# Tuning a minibinder against a Mor transcription activator domain

The target was a Mor transcription activator domain-containing protein from Nostocaceae, and the starting design was a 76-residue minibinder. All structures and binding outcomes here were computed, and none was measured.

Target sequence: MENSDISEVLPKTLKELNKLIGLDATLSLVERFGGSALYIPKSIKEGHKLSYLAYEHIELLVREFAGTFIYIPLCRAMEKSARNQQIAEKRQSGTIDALAKEFNLSRRYIWHLLKKEKDNNASEVND

Starting design: QKRRKRLARKIFKEFQKSAEEVFKFIDKHSKDEEEKSALDDMADQIFETAAEQFQEFLKDLGIELDDEEDFEEEDQ

Folding the sequences together gives this model.
Amino acid sequence: MENSDISEVLPKTLKELNKLIGLDATLSLVERFGGSALYIPKSIKEGHKLSYLAYEHIELLVREFAGTFIYIPLCRAMEKSARNQQIAEKRQSGTIDALAKEFNLSRRYIWHLLKKEKDNNASEVND
Amino acid sequence: QKRRKRLARKIFKEFQKSAEEVFKFIDKHSKDEEEKSALDDMADQIFETAAEQFQEFLKDLGIELDDEEDFEEEDQ
């Protein structure tokens, strides 16, 4: 749910986008445009690179950012958080060896992540 | 590399200031909605093209607008 609140590790720009259009749409922007400055036109026309977004998200982006540039960073912390969550979920059905191969990480690092996730969940028991 | 990334970010910040001034001028001085719409479309085209061309330049130099060296993690 929100025990590993990804928004706390987001860069400032992505936190703003997350509040505006939600996490899924924000992640799609990072996936498609990460590492670049993205111009938001006053009018997003059919076929524009942003037209894949849901209409309501397009309206929110234009309302907030039309005529400006948004820096879309490669958010390593967000990518790593999502990856680590997948690793924790797949641990129930896979070996550490298989996880290391799937995610191209060392076995030692997989154990570190799983231990870190276990400790974090234990410390958040109270709310 | 970090210095080049910082300079590139500053250049985009200047682009943003210019775009703000251009759209403010269009808003203030357009005679009607038709002229404003045409000028807005032209300005959109100019600034989007500038962003794309500058991104191609950064790509040719191997520069990404990102601060990804912050984490000390092992990769295989």

The binder laid two helices across the target's strands. From helix 1, F12, F15 and Q16 gathered around target F69, while F23 reached target K42 and G67. Helix 2 added F47 and A51 against target F69, and ran the acidic D41, D44 and E48 along the target's Y39–H48 stretch. An acidic tail trailed past target Y71, P73 and L74.

Each trial mutated the best design so far, called the template. Mutations always refer to the binder.

## Trial 1: D44F/L65R

D44, in helix 2, hydrogen-bonded to target Y39 and the K42 backbone and touched P41. L65, in the tail, rested against target S36 and Y71, with a backbone hydrogen bond to G35.

D44F/L65R was predicted to weaken binding greatly, so the template stayed. The variant could not be placed reliably on the target. Losing a hydrogen-bonding carboxylate or putting charge into a nonpolar contact could each be responsible.

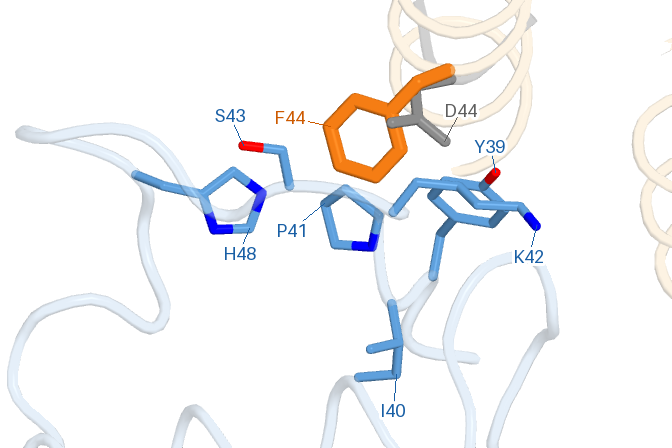
D44F near target Y39, P41 and K42, with the variant laid onto the earlier pose; the old side chain is gray, the new one orange and target residues blue. Dashes in these pictures mark polar contacts in a single prediction; the description keeps to bonds found in a majority of the models.

## Trial 2: D44Q/E68Y/F71Q

D44 again started with its hydrogen bonds to target Y39 and K42. Tail residues E68 and F71 had no steady target contact.

Carrying these mutations, the binder formed a far weaker predicted interaction than the template, and was set aside. Its placement was again uncertain. Glutamine is longer than aspartate and uncharged, which may suit this pocket poorly, though the tail mutations could also have contributed.

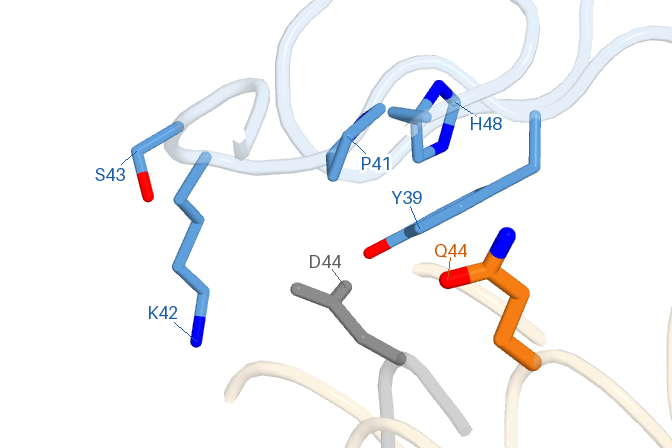
D44Q beside target Y39, P41 and K42.

## Trial 3: Q55N/E64Y

Q55, in helix 2, touched target S36, and E64, in the tail, lay against target L74.

The variant ranked higher for predicted binding and became the template. N55 kept S36 and added a hydrogen bond to the target's A37 backbone, while Y64 stayed on L74. Binder E48 also gained a salt bridge with target K49. The shorter amide may fit the strand better, and an aromatic ring is a natural partner for leucine, but neither mutation was tested alone.

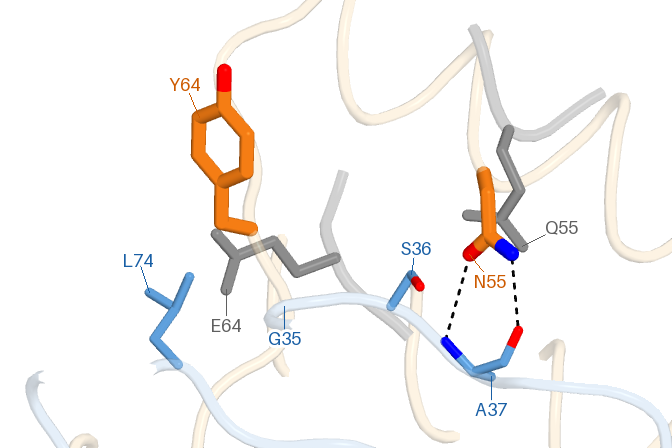
Q55N and E64Y with target G35, S36, A37 and L74.

## Trial 4: D66I

In the new template, tail residue D66 touched target L74.

D66I roughly matched the template in predicted binding and was not kept. The pose shifted, with I66 against target Y71 and P73 and its backbone hydrogen-bonded to that of L74. Binder E68 also reached target C75 and R76. The tail may simply have exchanged one workable arrangement for another.

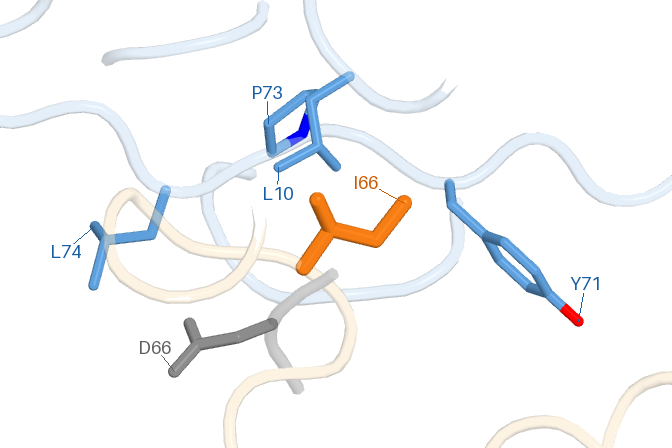
D66I among target Y71, P73 and L74.

## Trial 5: F23L

F23, in helix 1, leaned on target K42 and G67.

The prediction was that F23L strengthened binding, and it was carried forward. Leucine kept both partners as the pose shifted. Binder F12 gained target I70 and binder A19 gained target F69, although D44 lost some contact around target K42 and S43. The benefit may have come from this reseating more than from leucine's own contacts.

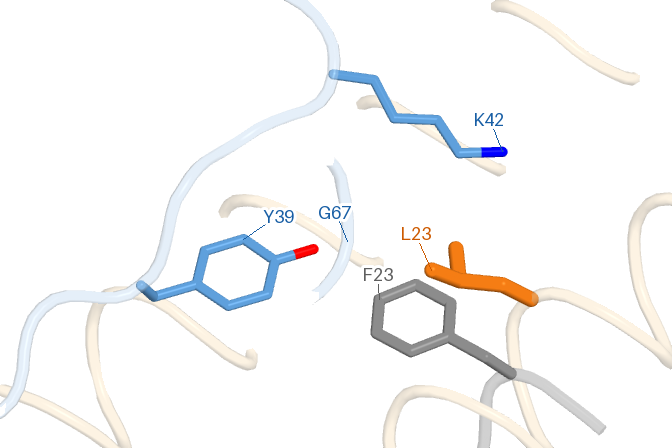
F23L near target Y39, K42 and G67.

## Trial 6: F12L

F12, in helix 1, spanned target A37, F69, I70 and Y71.

F12L left predicted binding about the same, and the template stood. Leucine reached only F69, and a few contacts elsewhere disappeared. The ring's wider reach was apparently dispensable while a hydrophobic side chain still met F69.

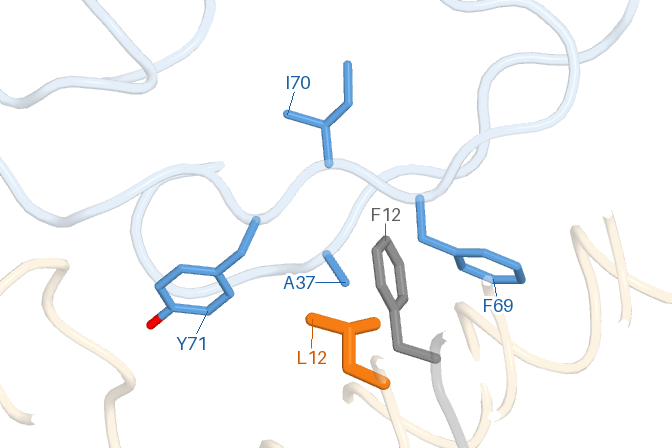
F12L with target A37, F69, I70 and Y71.

## Trial 7: Q16K/A51M

Q16, in helix 1, touched target F69 and hydrogen-bonded to its backbone. A51 faced the same residue from helix 2.

With Q16K/A51M, the modelled interaction was weaker than the template's, and the pair was dropped. K16 still touched F69 but lost the hydrogen bond, while M51 spread across target A37, L38, Y39 and F69. The missing bond or crowding by methionine may have outweighed the added contact.

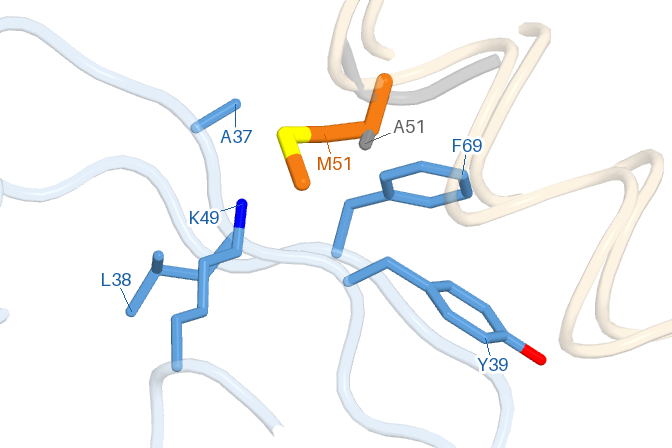
A51M against target A37, L38, Y39 and F69.

## Trial 8: E73A

E73, far along the tail, formed salt bridges with target K80 and R83 and touched Y109.

The variant ranked about level with the template for predicted binding and was not adopted. Alanine made no steady target contact. Salt bridges from a flexible, exposed tail often contribute little, which would fit this result.

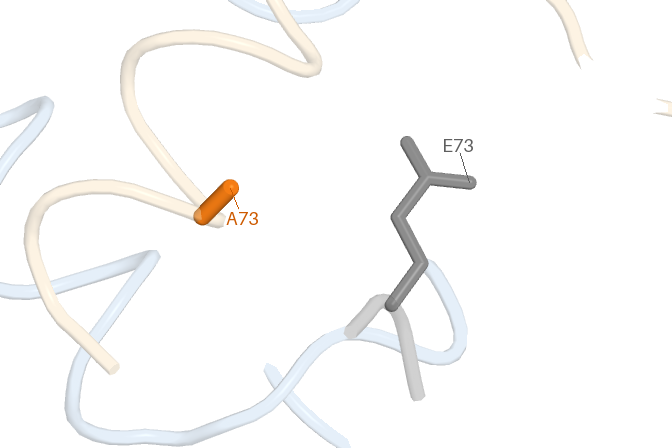
E73A, with the old binder laid onto the new pose and no target residue close enough to draw.

## Trial 9: Q16L/E48H/E69Q

Q16 hydrogen-bonded to the target's F69 backbone, and E48, in helix 2, to target H48. Tail residue E69 had no steady partner.

This set fell far below the template in predicted binding and was discarded. The binder took a different pose, with L16 on target A37, its new histidine on target Y71 and Q69 still free. Removing polar anchors from both helices may have cost it its alignment.

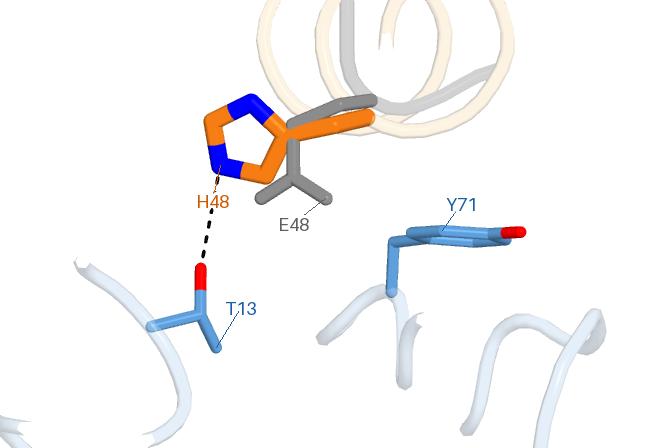
E48H near target T13 and Y71, with the old binder laid onto the new pose.

## Trial 10: Q16N

This time Q16, with its hydrogen bond to the target's F69 backbone, was mutated alone.

Q16N was expected to leave binding essentially unchanged, so the template kept glutamine. Asparagine preserved both the bond and the contact with F69, suggesting that either amide could do the job.

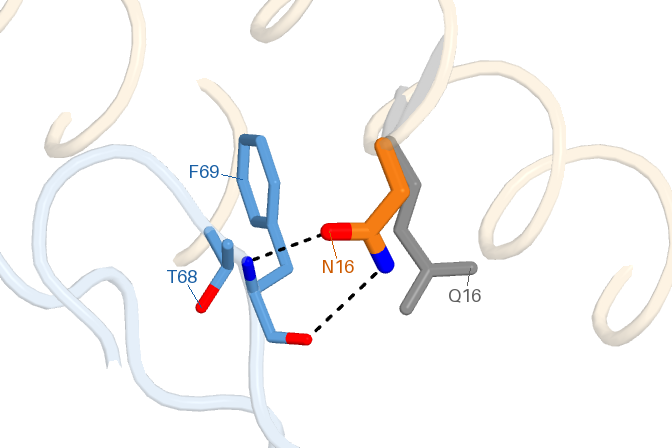
Q16N beside target T68 and F69.

## Trial 11: K36A

K36, in helix 2, sat close to target K42, a potentially repulsive pairing of positive charges.

K36A was predicted to weaken binding sharply and was not kept. Alanine had no steady target contact, the pose shifted, and binder E73 lost target R83 and Y109. These changes do not explain the drop, since removing E73's contacts had been tolerated. Lysine may have helped the binder hold its own shape.

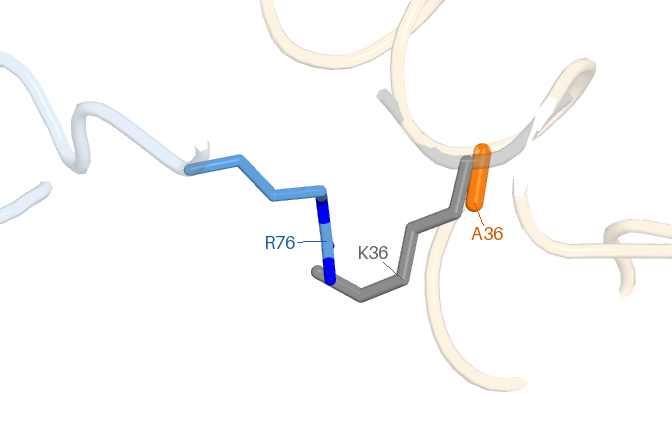
K36A and target R76, with the old binder laid onto the new pose.

## Trial 12: Q16D/D44V/D67N

Q16 hydrogen-bonded to the target's F69 backbone, D44 to target Y39 and the K42 backbone, and tail residue D67 to the target's K12 backbone.

The resulting binder had a much weaker computed interaction, leaving the template in place. No dependable binding arrangement emerged. Aspartate lacks the amide's hydrogen-bond donor and valine's side chain cannot hydrogen-bond, so both helices may have lost an anchor.

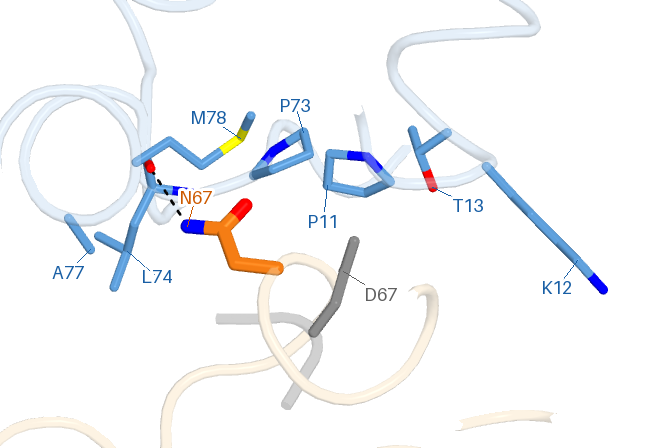
D67N near target P11, K12 and T13.

## Trial 13: Q16N/L23F/E69L

Q16 was bonded to the target's F69 backbone, L23 touched target K42 and G67, and tail residue E69 had no steady contact.

The variant ranked above the template for predicted binding and replaced it. N16 and the restored F23 kept the same partners, and L69 stayed free. Binder D44 regained side-chain contact with target K42, and binder K36 no longer crowded that lysine, though binder D40 lost its salt bridge to it.

The contacts offer no clear explanation. Q16N alone had been neutral and leucine had earlier beaten phenylalanine at 23, so the gain may reflect E69L or the combination.

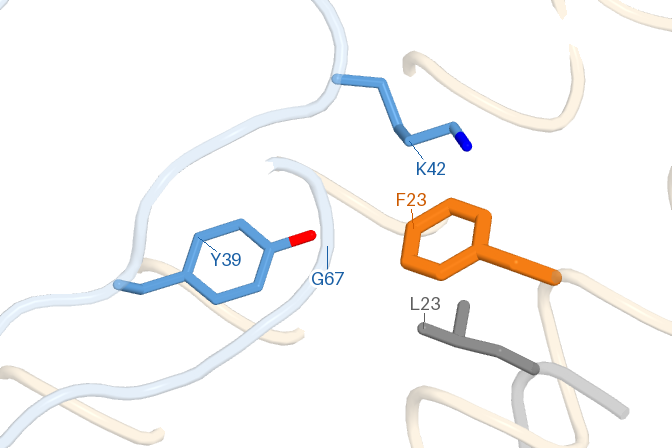
L23F near target Y39, K42 and G67.

## Trial 14: F15Y/E48N

F15, in helix 1, rested on target F69. E48 hydrogen-bonded to target H48 and formed a salt bridge with K49.

F15Y/E48N trailed the template badly in predicted binding and was dropped. In a different pose, Y15 met target A37 and Y71, while N48 touched Y71 and hydrogen-bonded to T13. An added hydroxyl in the hydrophobic cluster, the lost charge, or both may have undone the original seating.

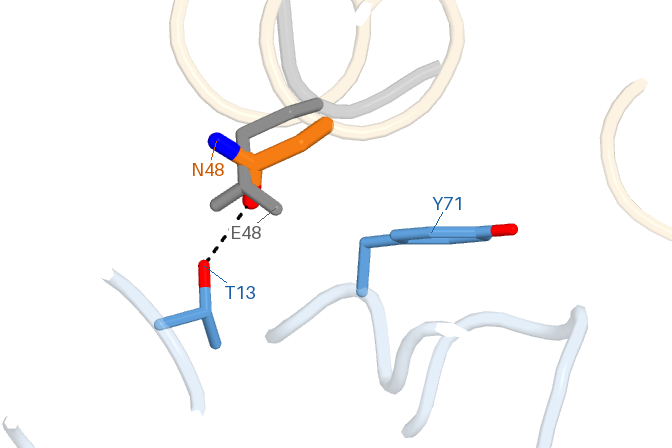
E48N with target T13 and Y71, with the old binder laid onto the new pose.

## Trial 15: D44H/Y64V/D67T

D44 held target Y39, P41 and K42. In the tail, Y64 covered target L74 and D67 hydrogen-bonded to target T13.

These mutations were expected to weaken binding, and the template stood. H44 reproduced aspartate's contacts and V64 still touched L74, but T67 had no steady partner. Binder D41 also lost its salt bridge with target K45. Preserved hydrogen bonds may explain why this loss was milder than in other variants at 44.

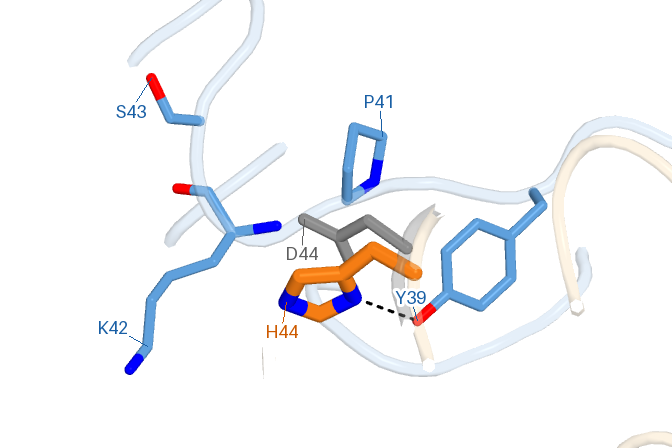
D44H with target Y39, P41, K42 and S43.

## Trial 16: F15L/E48H/A51Y

F15 and A51 both touched target F69, while E48 engaged target H48 and K49.

The variant was predicted to bind far more weakly and was set aside. As the pose shifted, L15 lost steady contact and the new histidine only grazed target T13 and Y71. Y51 lay against target A37, F69 and Y71. Its bulk may have displaced helix 2, though the mutations at 15 and 48 are equally plausible causes.

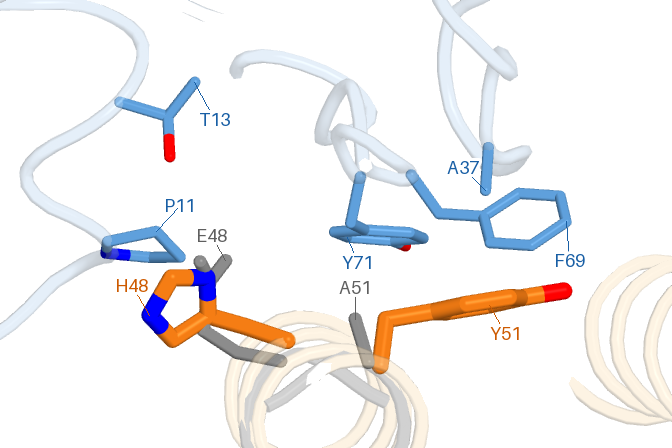
A51Y and E48H near target T13, A37, F69 and Y71, with the old binder laid onto the new pose.

## Trial 17: F47H/L58F

Both residues sat in helix 2, where F47 bridged target Y39 and F69, and L58 only brushed target G35 and Y71.

The pair ranked far lower for predicted binding and was not adopted. H47 kept both neighbours and added a hydrogen bond to Y39, while F58 made no steady contact. A polar ring may be a poor substitute in this aromatic cluster, although F58 could also have disturbed the binder.

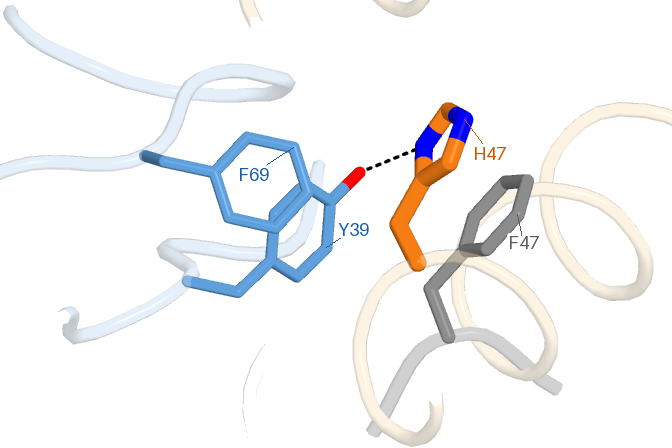
F47H with target Y39 and F69.

## The final design

The best design came from trial 13. It differed from the start by Q16N/Q55N/E64Y/E69L, with position 23 back at phenylalanine. It ranked far above the start for predicted binding, and its interface was modelled with confidence.

Final sequence: QKRRKRLARKIFKEFNKSAEEVFKFIDKHSKDEEEKSALDDMADQIFETAAEQFNEFLKDLGIYLDDELDFEEEDQ

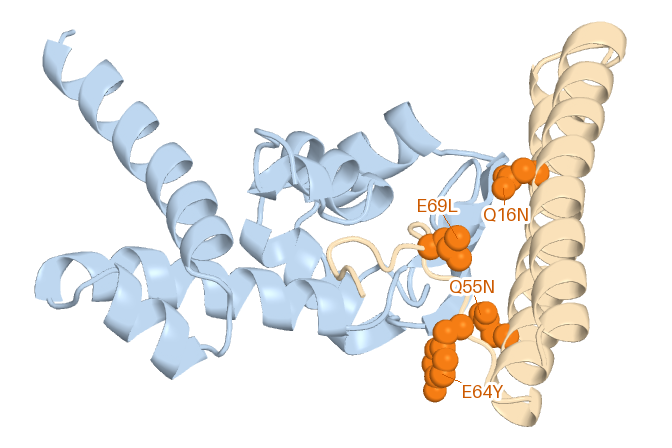
The final complex, with the target pale blue, the binder pale orange and side chains that differ from the start as orange spheres.

## What this target wants from a binder

The predictions favor a hydrophobic cluster around target Y39 and F69, built from binder F15, F47 and a small A51. Phenylalanine or leucine can serve at binder position 12, and the preference between them at 23 appears to depend on context.

They also favor well-placed polar groups around that cluster. An amide at binder 16 meets the target's F69 backbone, D44 meets target Y39 and K42, and E48 meets target H48 and K49. Binder N55 at the target's A37 backbone and Y64 on target L74 were favored as a pair.

The predictions argue against enlarging A51, replacing F15 or F47, or giving up the acids at 44 and 48, although each was tested only alongside other mutations. Binder K36 is worth keeping despite its like-charged neighbour, since alanine there was costly on its own. Extra contacts at tail position 66 and salt bridges at 73 made little difference to predicted binding.